# Variants of a minibinder against a pentapeptide repeat protein

Our target was the pentapeptide repeat-containing protein from an Anaerolineae bacterium.

Target sequence: MEDFHQRYAAGERDFSQIDLPGANLSGLDLSSANFSLAKLTGADLSGANLRQANFNGAVLQKTNLTGADCSEADLSLADLGFANLTGANLTGANMQMTILFRTRFKDTTMPDGTIR

Starting binder sequence: GEDSEITEKDILIAKALEKVQKQIYKRLKDEVKKNDSEFMIKVVDIEEDEDPNYVSFYVVINYKDKKGKKKKLLVFVRYNIKKDEVKLDIEELN

In silico complex, binder last:
């Protein structure tokens, strides 16, 4: 398994299909990063900057997305089952066909700007 | 969440939903308005199934067609645990 943190520190932002269950990505600037088809089950993305990030088809089950900025992110076809989006910003995000089974919305800014 | 235990049935429903997502996307991808933010898969009712090898539940799918007209589908899902397969019975609601 490649060391994600070393790749990130080197400036890499294309992580398509990466397999990082349980990874600590909290607070990182991952704006515009490519996580298409990534497997991030249980990852901690709390407080991360995910603006315009690509999560198309990503597995985000059980992720901690609390306080994350997901504005304009592509979450189409992602699986957010059991994820925590408390306080997250989803303004303008593409959530087409996203799986939302037991996903926690609390004080979450939804794609249309309304708060759940 | 800490207060909501993830049950074994929840895990099975989550597995079934991966199959449901793929089948529904394949069926609707050419009919849905581009960037429809309301086009999501929502579990609305969990049924008792007499056969312990199956988990059954309903999902609702709200979407807008290419002309912006709102559509609503009620999908009965019957998931075969041993085969890891779903059968869908889809009804358009008015």
């Amino acid at each position: 398994m490649e060391d994600f943190h070393q790749r990130y520190a080197a400036g890499e932002r294309d992580f398509s299909q990466i397999d990082l269950p349980g990874a600590n990505l909290s607070g990182l600037d991952l704006s515009s990063a490519n996580f298409s088809l990534a497997k991030l089950t249980g990852a901690d993305l709390s407080g991360a900057n995910l603006r315009q990030a690509n999560f198309n088809g990503a597995v985000l089950q059980k992720t901690n997305l609390t306080g994350a900025d997901c504005s304009e992110a592509d979450l189409s076809l992602a699986d957010l089952g059991f994820a925590n989006l408390t306080g997250a910003n989803l303004t303008g995000a593409n959530m087409q066909m996203t799986i939302l089974f037991r996903t926690r919305f609390k004080d979450t800014t939804m794609p249309d700007g309304t708060i759940r | 969440g800490e207060d909501s235990e993830i049950t074994e049935k929840d895990i099975l429903i989550a597995k079934a939903l991966e199959k449901v997502q793929k089948q529904i996307y394949k069926r609707l991808k050419d009919e849905v308005k581009k960037n429809d933010s309301e086009f999501m898969i929502k579990v609305v009712d969990i049924e008792e199934d007499e056969d312990p090898n199956y988990v059954s539940f309903y999902v609702v799918i709200n979407y807008k067609d290419k002309k912006g007209k709102k559509k609503k589908l009620l999908v009965f899902v019957r998931y075969n645990i041993k085969k890891d397969e779903v059968k869908l019975d889809i009804e358009e609601l008015n």

Structures and binding effects alike were computed rather than measured, and could be mistaken.

## Ala14 to Pro

We began with the starting design as the current lead. Binder Ala14, in the first helix, rested against target Phe82. When proline was introduced, the predicted complex was weaker. Pro14 met target Phe101 instead, and binder Ile6 also lost Phe82, although binder Ile41 gained contacts. Proline lacks a backbone hydrogen-bond donor, so it probably distorted the helix.

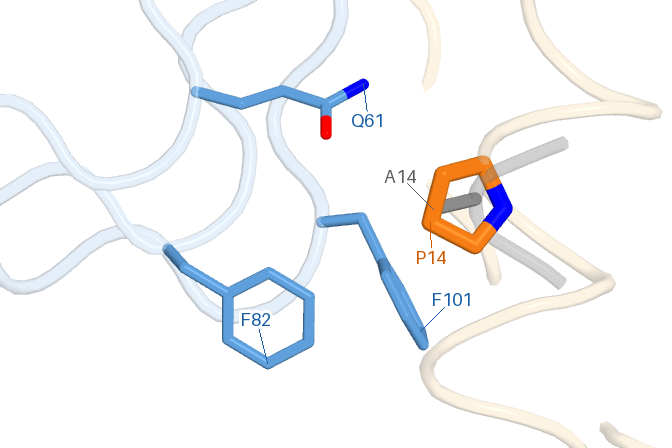
Ala14 to Pro, with the old side chain gray, the new one orange, and target Gln61, Phe82 and Phe101 blue. In every panel, a dashed line is a polar contact in that particular model; the text counts only contacts that most of the models share.

## Gln21 to Leu

Further along the helix, binder Gln21 lay against target Leu77 and Ile99 and hydrogen-bonded to the backbones of Leu77 and Met97. With leucine there, recognition of the target was predicted to deteriorate sharply. Leu21 touched those same residues but made no hydrogen bonds. It likely covered polar backbone groups while leaving them without a partner.

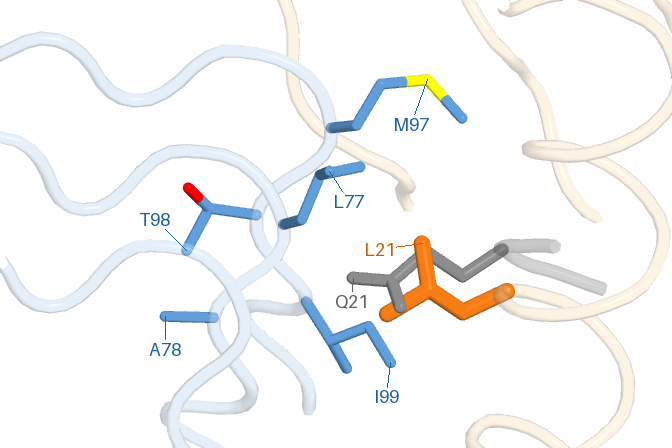
Gln21 to Leu, beside target Leu77, Met97 and Ile99.

## Lys9 to Glu and Lys33 to Glu

This variant reversed two binder charges. Helical Lys9 had no lasting target contact, and Lys33, in a loop, only grazed target Gln96. The prediction put it on par with the current lead. Glu9 stayed free, Glu33 made a backbone hydrogen bond with Gln96, and binder Asp10 lost its packing against target Arg102. Neither lysine had been in a salt bridge, which may explain the tolerance.

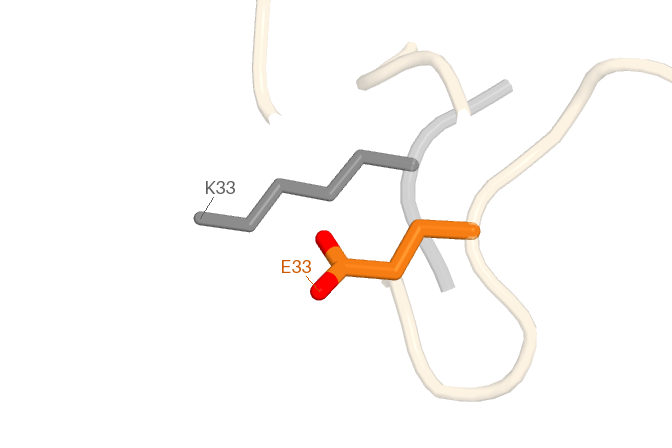
Lys33 to Glu, with no target residue near enough to draw.

## Ile6 to His

Binder Ile6, in the loop before the helix, leaned on target Phe82. The histidine variant was compared with the current lead, and its computed binding was judged equivalent. His6 kept that contact, so its ring seemed an adequate substitute for a branched hydrocarbon.

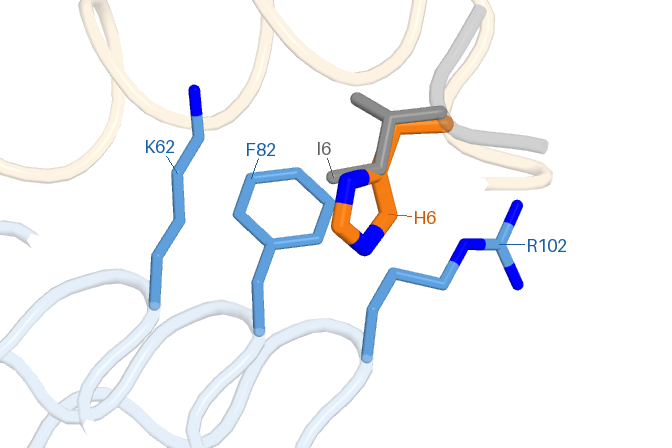
Ile6 to His, near target Lys62, Phe82 and Arg102.

## Gln21 to Asp

Here aspartate replaced binder Gln21, the partner of the target backbone at Leu77 and Met97. With this edit introduced, predicted affinity fell steeply. The binder could not be placed reliably, so we had no new contacts to inspect. Aspartate is shorter, charged and unable to donate a side-chain hydrogen bond, presumably a poor match for backbone carbonyls in greasy surroundings.

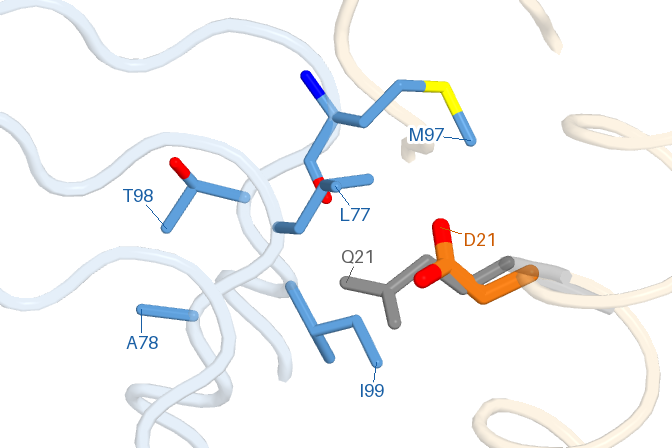
Gln21 to Asp, with target Leu77, Met97 and Ile99.

## Glu5 to Gln and Ile6 to Asp

In the binder's opening loop, Glu5 made a backbone hydrogen bond with target Arg102, and Ile6 touched target Phe82. After both edits, modelled affinity held. Gln5 had no persistent contact, while Asp6 stayed against Phe82 and formed a salt bridge with target Lys62. The gain may have offset the loss, or both may have mattered little.

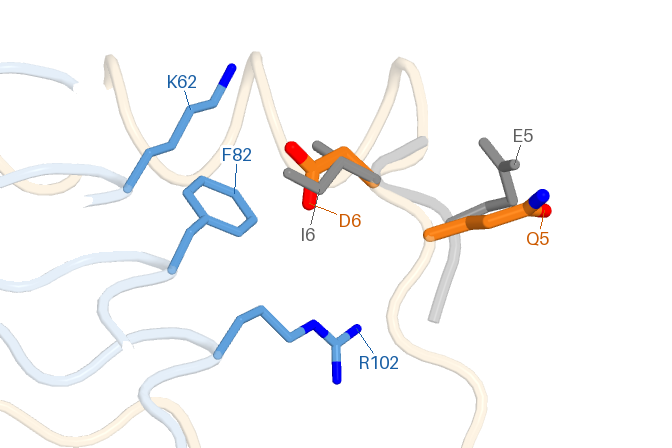
Glu5 to Gln and Ile6 to Asp, near target Lys62, Phe82 and Arg102.

## Ile11 to Glu and Lys42 to Glu

Binder Ile11, on the helix, made no stable target contact, while Lys42, on the first strand, sat near the similarly charged target Arg116. When both became glutamate, the predicted complex was tighter, and this variant became the current lead.

Glu11 formed a salt bridge with target Lys62. Glu42 formed another with Arg116 and settled against target Leu100. Turning repulsion into attraction was a plausible source of the gain, but the edits came together, so we could credit neither alone.

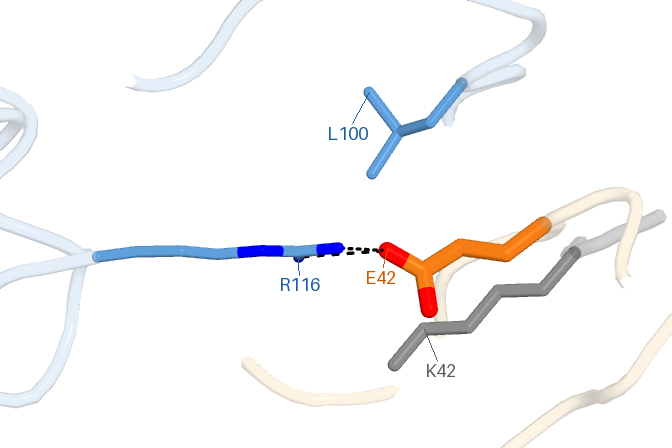
Lys42 to Glu, with target Leu100 and Arg116.

## Gln21 to Phe and Phe39 to Thr

In the current lead, binder Gln21 hydrogen-bonded to the target backbone at Leu77, Ala78 and Met97. Binder Phe39, in a loop, lay against target Gln96 and Met97 and paired its backbone with that of Met97. With both edits made, recognition was expected to deteriorate severely. Thr39 preserved the contacts at its position, whereas Phe21 offered packing without hydrogen bonds. Given the earlier single edits, position 21 was the likelier cause.

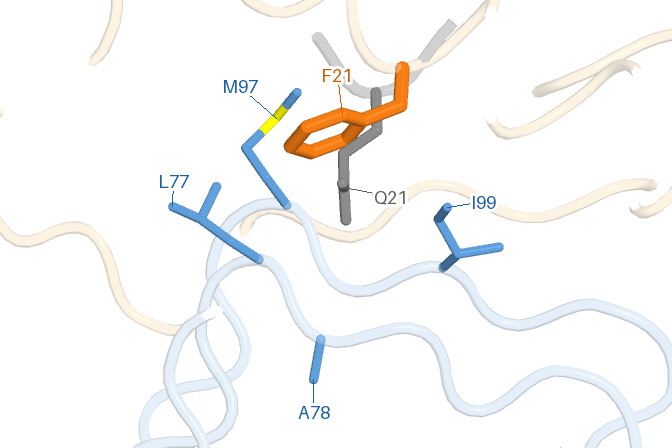
Gln21 to Phe, among target Leu77, Ala78, Met97 and Ile99.

## Asp10 to Ala

Asp10, on the binder helix, touched target Phe82, Phe101 and Arg102, forming a salt bridge with the arginine. The computed outcome for alanine was a binder likely looser than the current lead. Ala10 still reached the aromatic rings but lost Arg102, and binder Ile6 lost target Lys62 and Phe82. The salt bridge had probably helped hold this end of the helix in place.

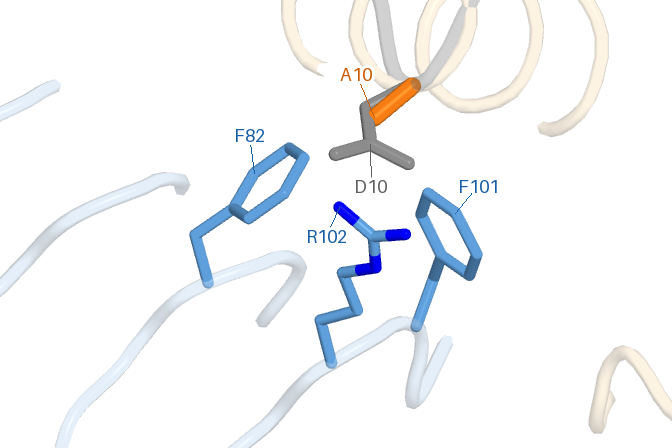
Asp10 to Ala, facing target Phe82, Phe101 and Arg102.

## Ile24 to Leu

Binder Ile24, later in the helix, pressed against target Met97. Set against the current lead, the leucine variant was judged better in predicted binding, and the edit was carried forward. Yet Leu24 only brushed Met97, so the contacts did not explain the gain. Leucine's greater preference for helices was one possibility.

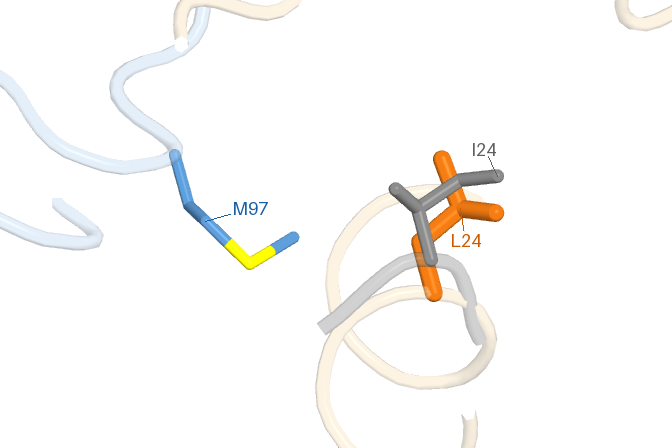
Ile24 to Leu, next to target Met97.

## Glu11 to Met

Binder Glu11 held the salt bridge to target Lys62. With methionine introduced, predicted affinity held steady, and glutamate stayed in the current lead. Met11 lay along target Lys62 and Phe82. Either this packing made up for the lost charge pair, or the pair had contributed little.

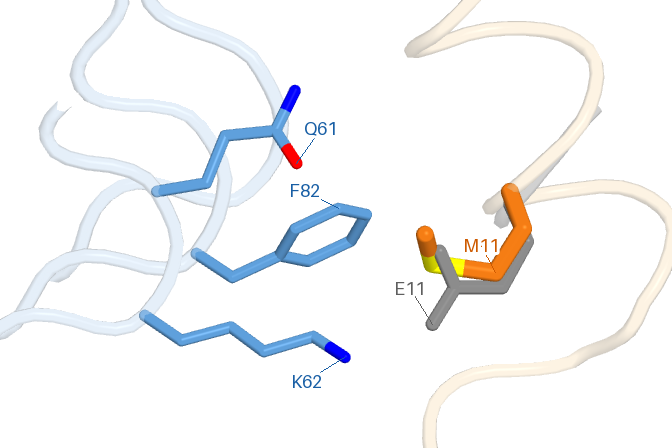
Glu11 to Met, near target Gln61, Lys62 and Phe82.

## Gln21 to Leu, alongside Glu11, Leu24 and Glu42

Binder Gln21 still bonded to the target backbone at Leu77, Ala78 and Met97. When leucine was introduced in this background, the modelled complex was far weaker. Leu21 again sat among target Leu77, Met97 and Ile99 without hydrogen bonding. Apparently, the gains elsewhere had not made those bonds dispensable.

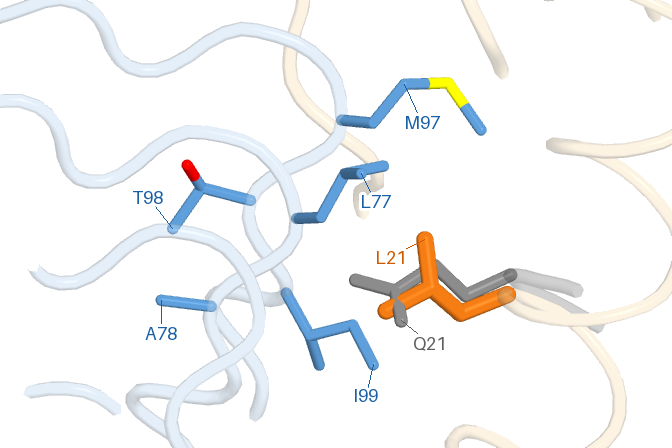
Gln21 to Leu, with target Leu77, Ala78, Met97 and Ile99.

## Tyr25 to Arg

Tyr25, on the binder helix, rested on target Leu77. With arginine in its place, recognition was predicted to continue essentially unaltered. Arg25 kept the contact, although binder Gln21 lost its bond to target Ala78. The hydrocarbon stem of arginine probably stood in for the ring.

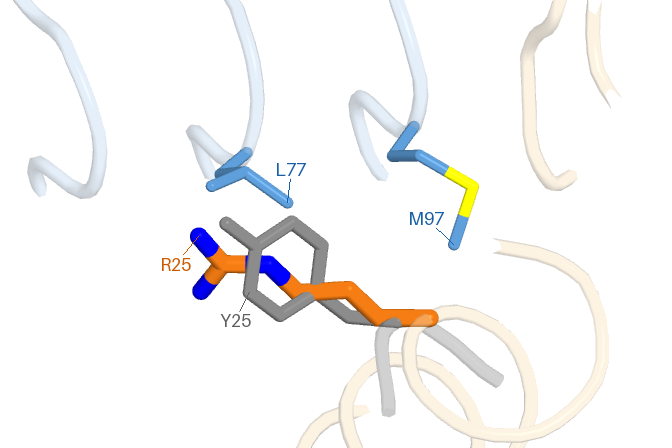
Tyr25 to Arg, beside target Leu77 and Met97.

## Phe39 to Tyr

This edit added a hydroxyl to binder Phe39, which touched target Gln96 and Met97. The variant came out level with the current lead in predicted binding. Tyr39 retained the packing and the backbone bond to Met97, suggesting that the hydroxyl neither clashed nor found a useful partner.

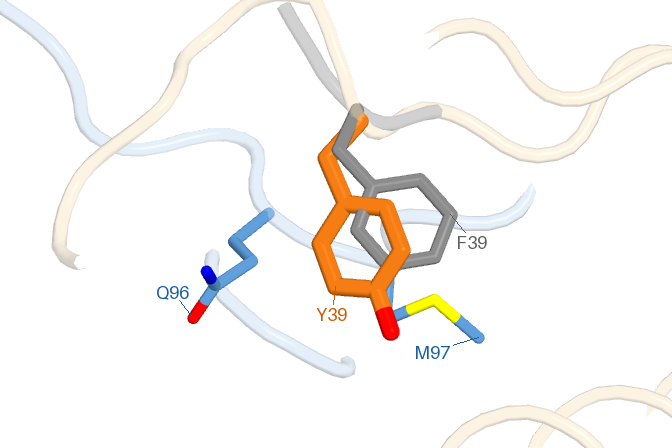
Phe39 to Tyr, with target Gln96 and Met97.

## Tyr25 to Gly and Ile41 to Asn

Binder Tyr25 touched target Leu77. Binder Ile41, just before the first strand, nestled against target Met97 and Ile99 and paired its backbone with target Thr98 and Leu100. As a result of the two edits, computed affinity decreased.

Gly25 merely skimmed Met97, and Asn41 was left with a hydrogen bond to the Leu100 backbone. Binder Phe39 lost its backbone bond to Met97, though new contacts appeared, including binder Glu18 with target Gln61. Glycine may have destabilized the helix, and asparagine may have loosened the backbone pairing; this variant could not separate the two.

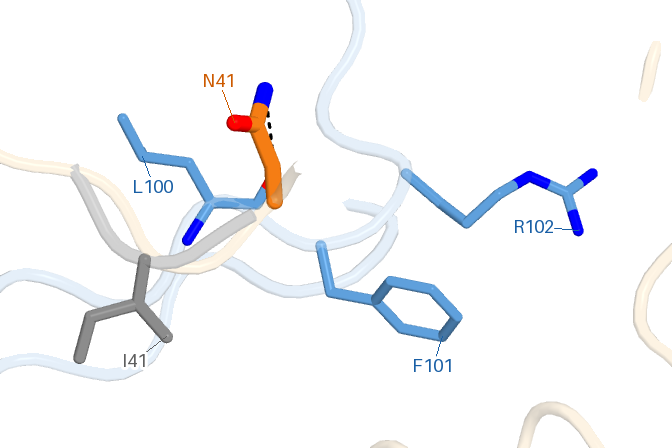
Ile41 to Asn, with the old binder laid onto the new pose, near target Leu100, Phe101 and Arg102.

## Leu17 to Ala and Leu24 to Phe

On the binder helix, Leu17 spanned target Ile99 and Phe101, while Leu24 hardly reached target Met97. Compared with the current lead, this variant's predicted binding was judged worse. Ala17 kept Ile99 but lost Phe101, and Phe24 remained marginal. Binder Ile41 also lost Ile99, although binder Glu18 and Val43 gained contacts. A gap left by alanine was a reasonable explanation, but the bulkier Phe24 might have contributed.

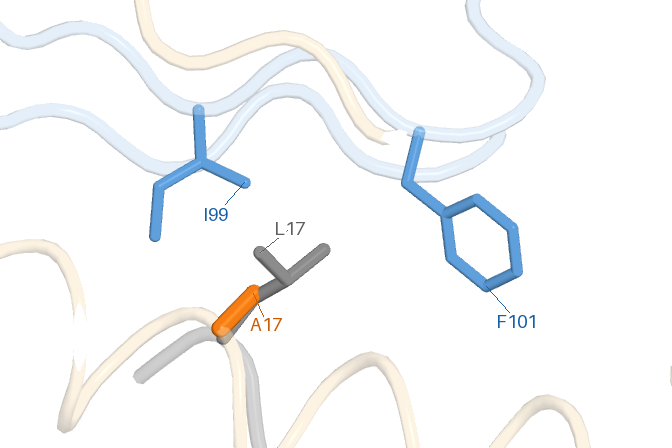
Leu17 to Ala, facing target Ile99 and Phe101.

## Asn35 to Gly and Asp65 to Thr

Binder Asn35, in a loop, lightly touched target Asn94 and Gln96, while Asp65, on the binder's second strand, had no regular target partner. With both edits introduced, expected affinity held steady. Gly35 just grazed Gln96 and Thr65 stayed unengaged, so there was probably little at stake.

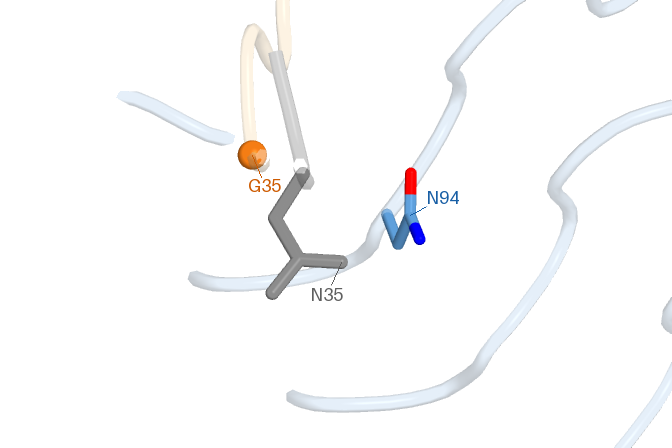
Asn35 to Gly, near target Asn94.

## Phe39 to Ala

Alanine removed the ring of binder Phe39, which lay against target Gln96 and Met97. As a result, predicted affinity increased, and this variant became the current lead.

Ala39 gave up the packing but kept its backbone bond to Met97. Nearby, binder Asp36 gained a backbone hydrogen bond with Gln96, and binder Ser37 met target Asn94 and paired backbones with target Met95. The small side chain likely let the loop settle closer than phenylalanine or tyrosine had allowed.

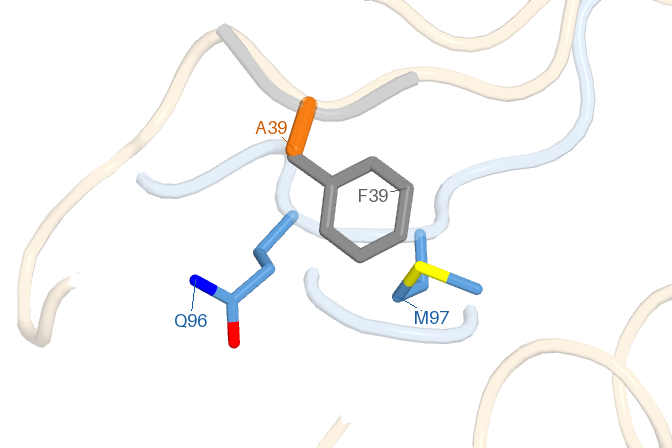
Phe39 to Ala, beside target Gln96 and Met97.

## Ile11 to Glu, Ile24 to Leu, Phe39 to Ala and Lys42 to Glu

These four edits were carried forward into the best design overall, which was predicted to bind far better than the start and had a confidently modelled interface.

Final binder sequence: GEDSEITEKDELIAKALEKVQKQLYKRLKDEVKKNDSEAMIEVVDIEEDEDPNYVSFYVVINYKDKKGKKKKLLVFVRYNIKKDEVKLDIEELN

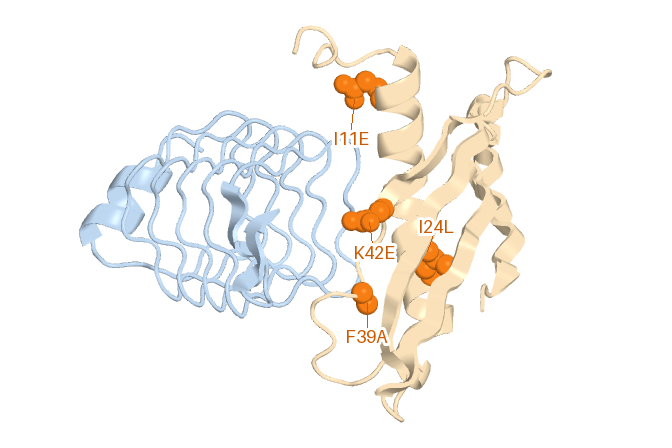
The whole final complex, with the target pale blue, the binder pale orange and the side chains that differ from the start as orange spheres.

So what did this target want? Above all, the predictions favored glutamine at binder position 21, reaching between hydrophobic side chains to bond with the target backbone at Leu77, Ala78 and Met97. They also favored acidic residues opposite the target's arginines: Asp10 facing Arg102 and, on the evidence of a paired edit, Glu42 facing Arg116.

Along target residues 95 to 100, they favored backbone pairing, with a small alanine at binder position 39. Hydrophobic Leu17 and Ile41 on the binder looked worth keeping, though neither was edited alone, and leucine was preferred to isoleucine at 24. Binder positions 6, 11 and 25 accepted quite different side chains that still reached the target.

The predictions argued against proline at helix position 14, losing the acid at 10, probably a positive charge at 42, and most strongly a hydrophobic residue or aspartate in place of binder Gln21.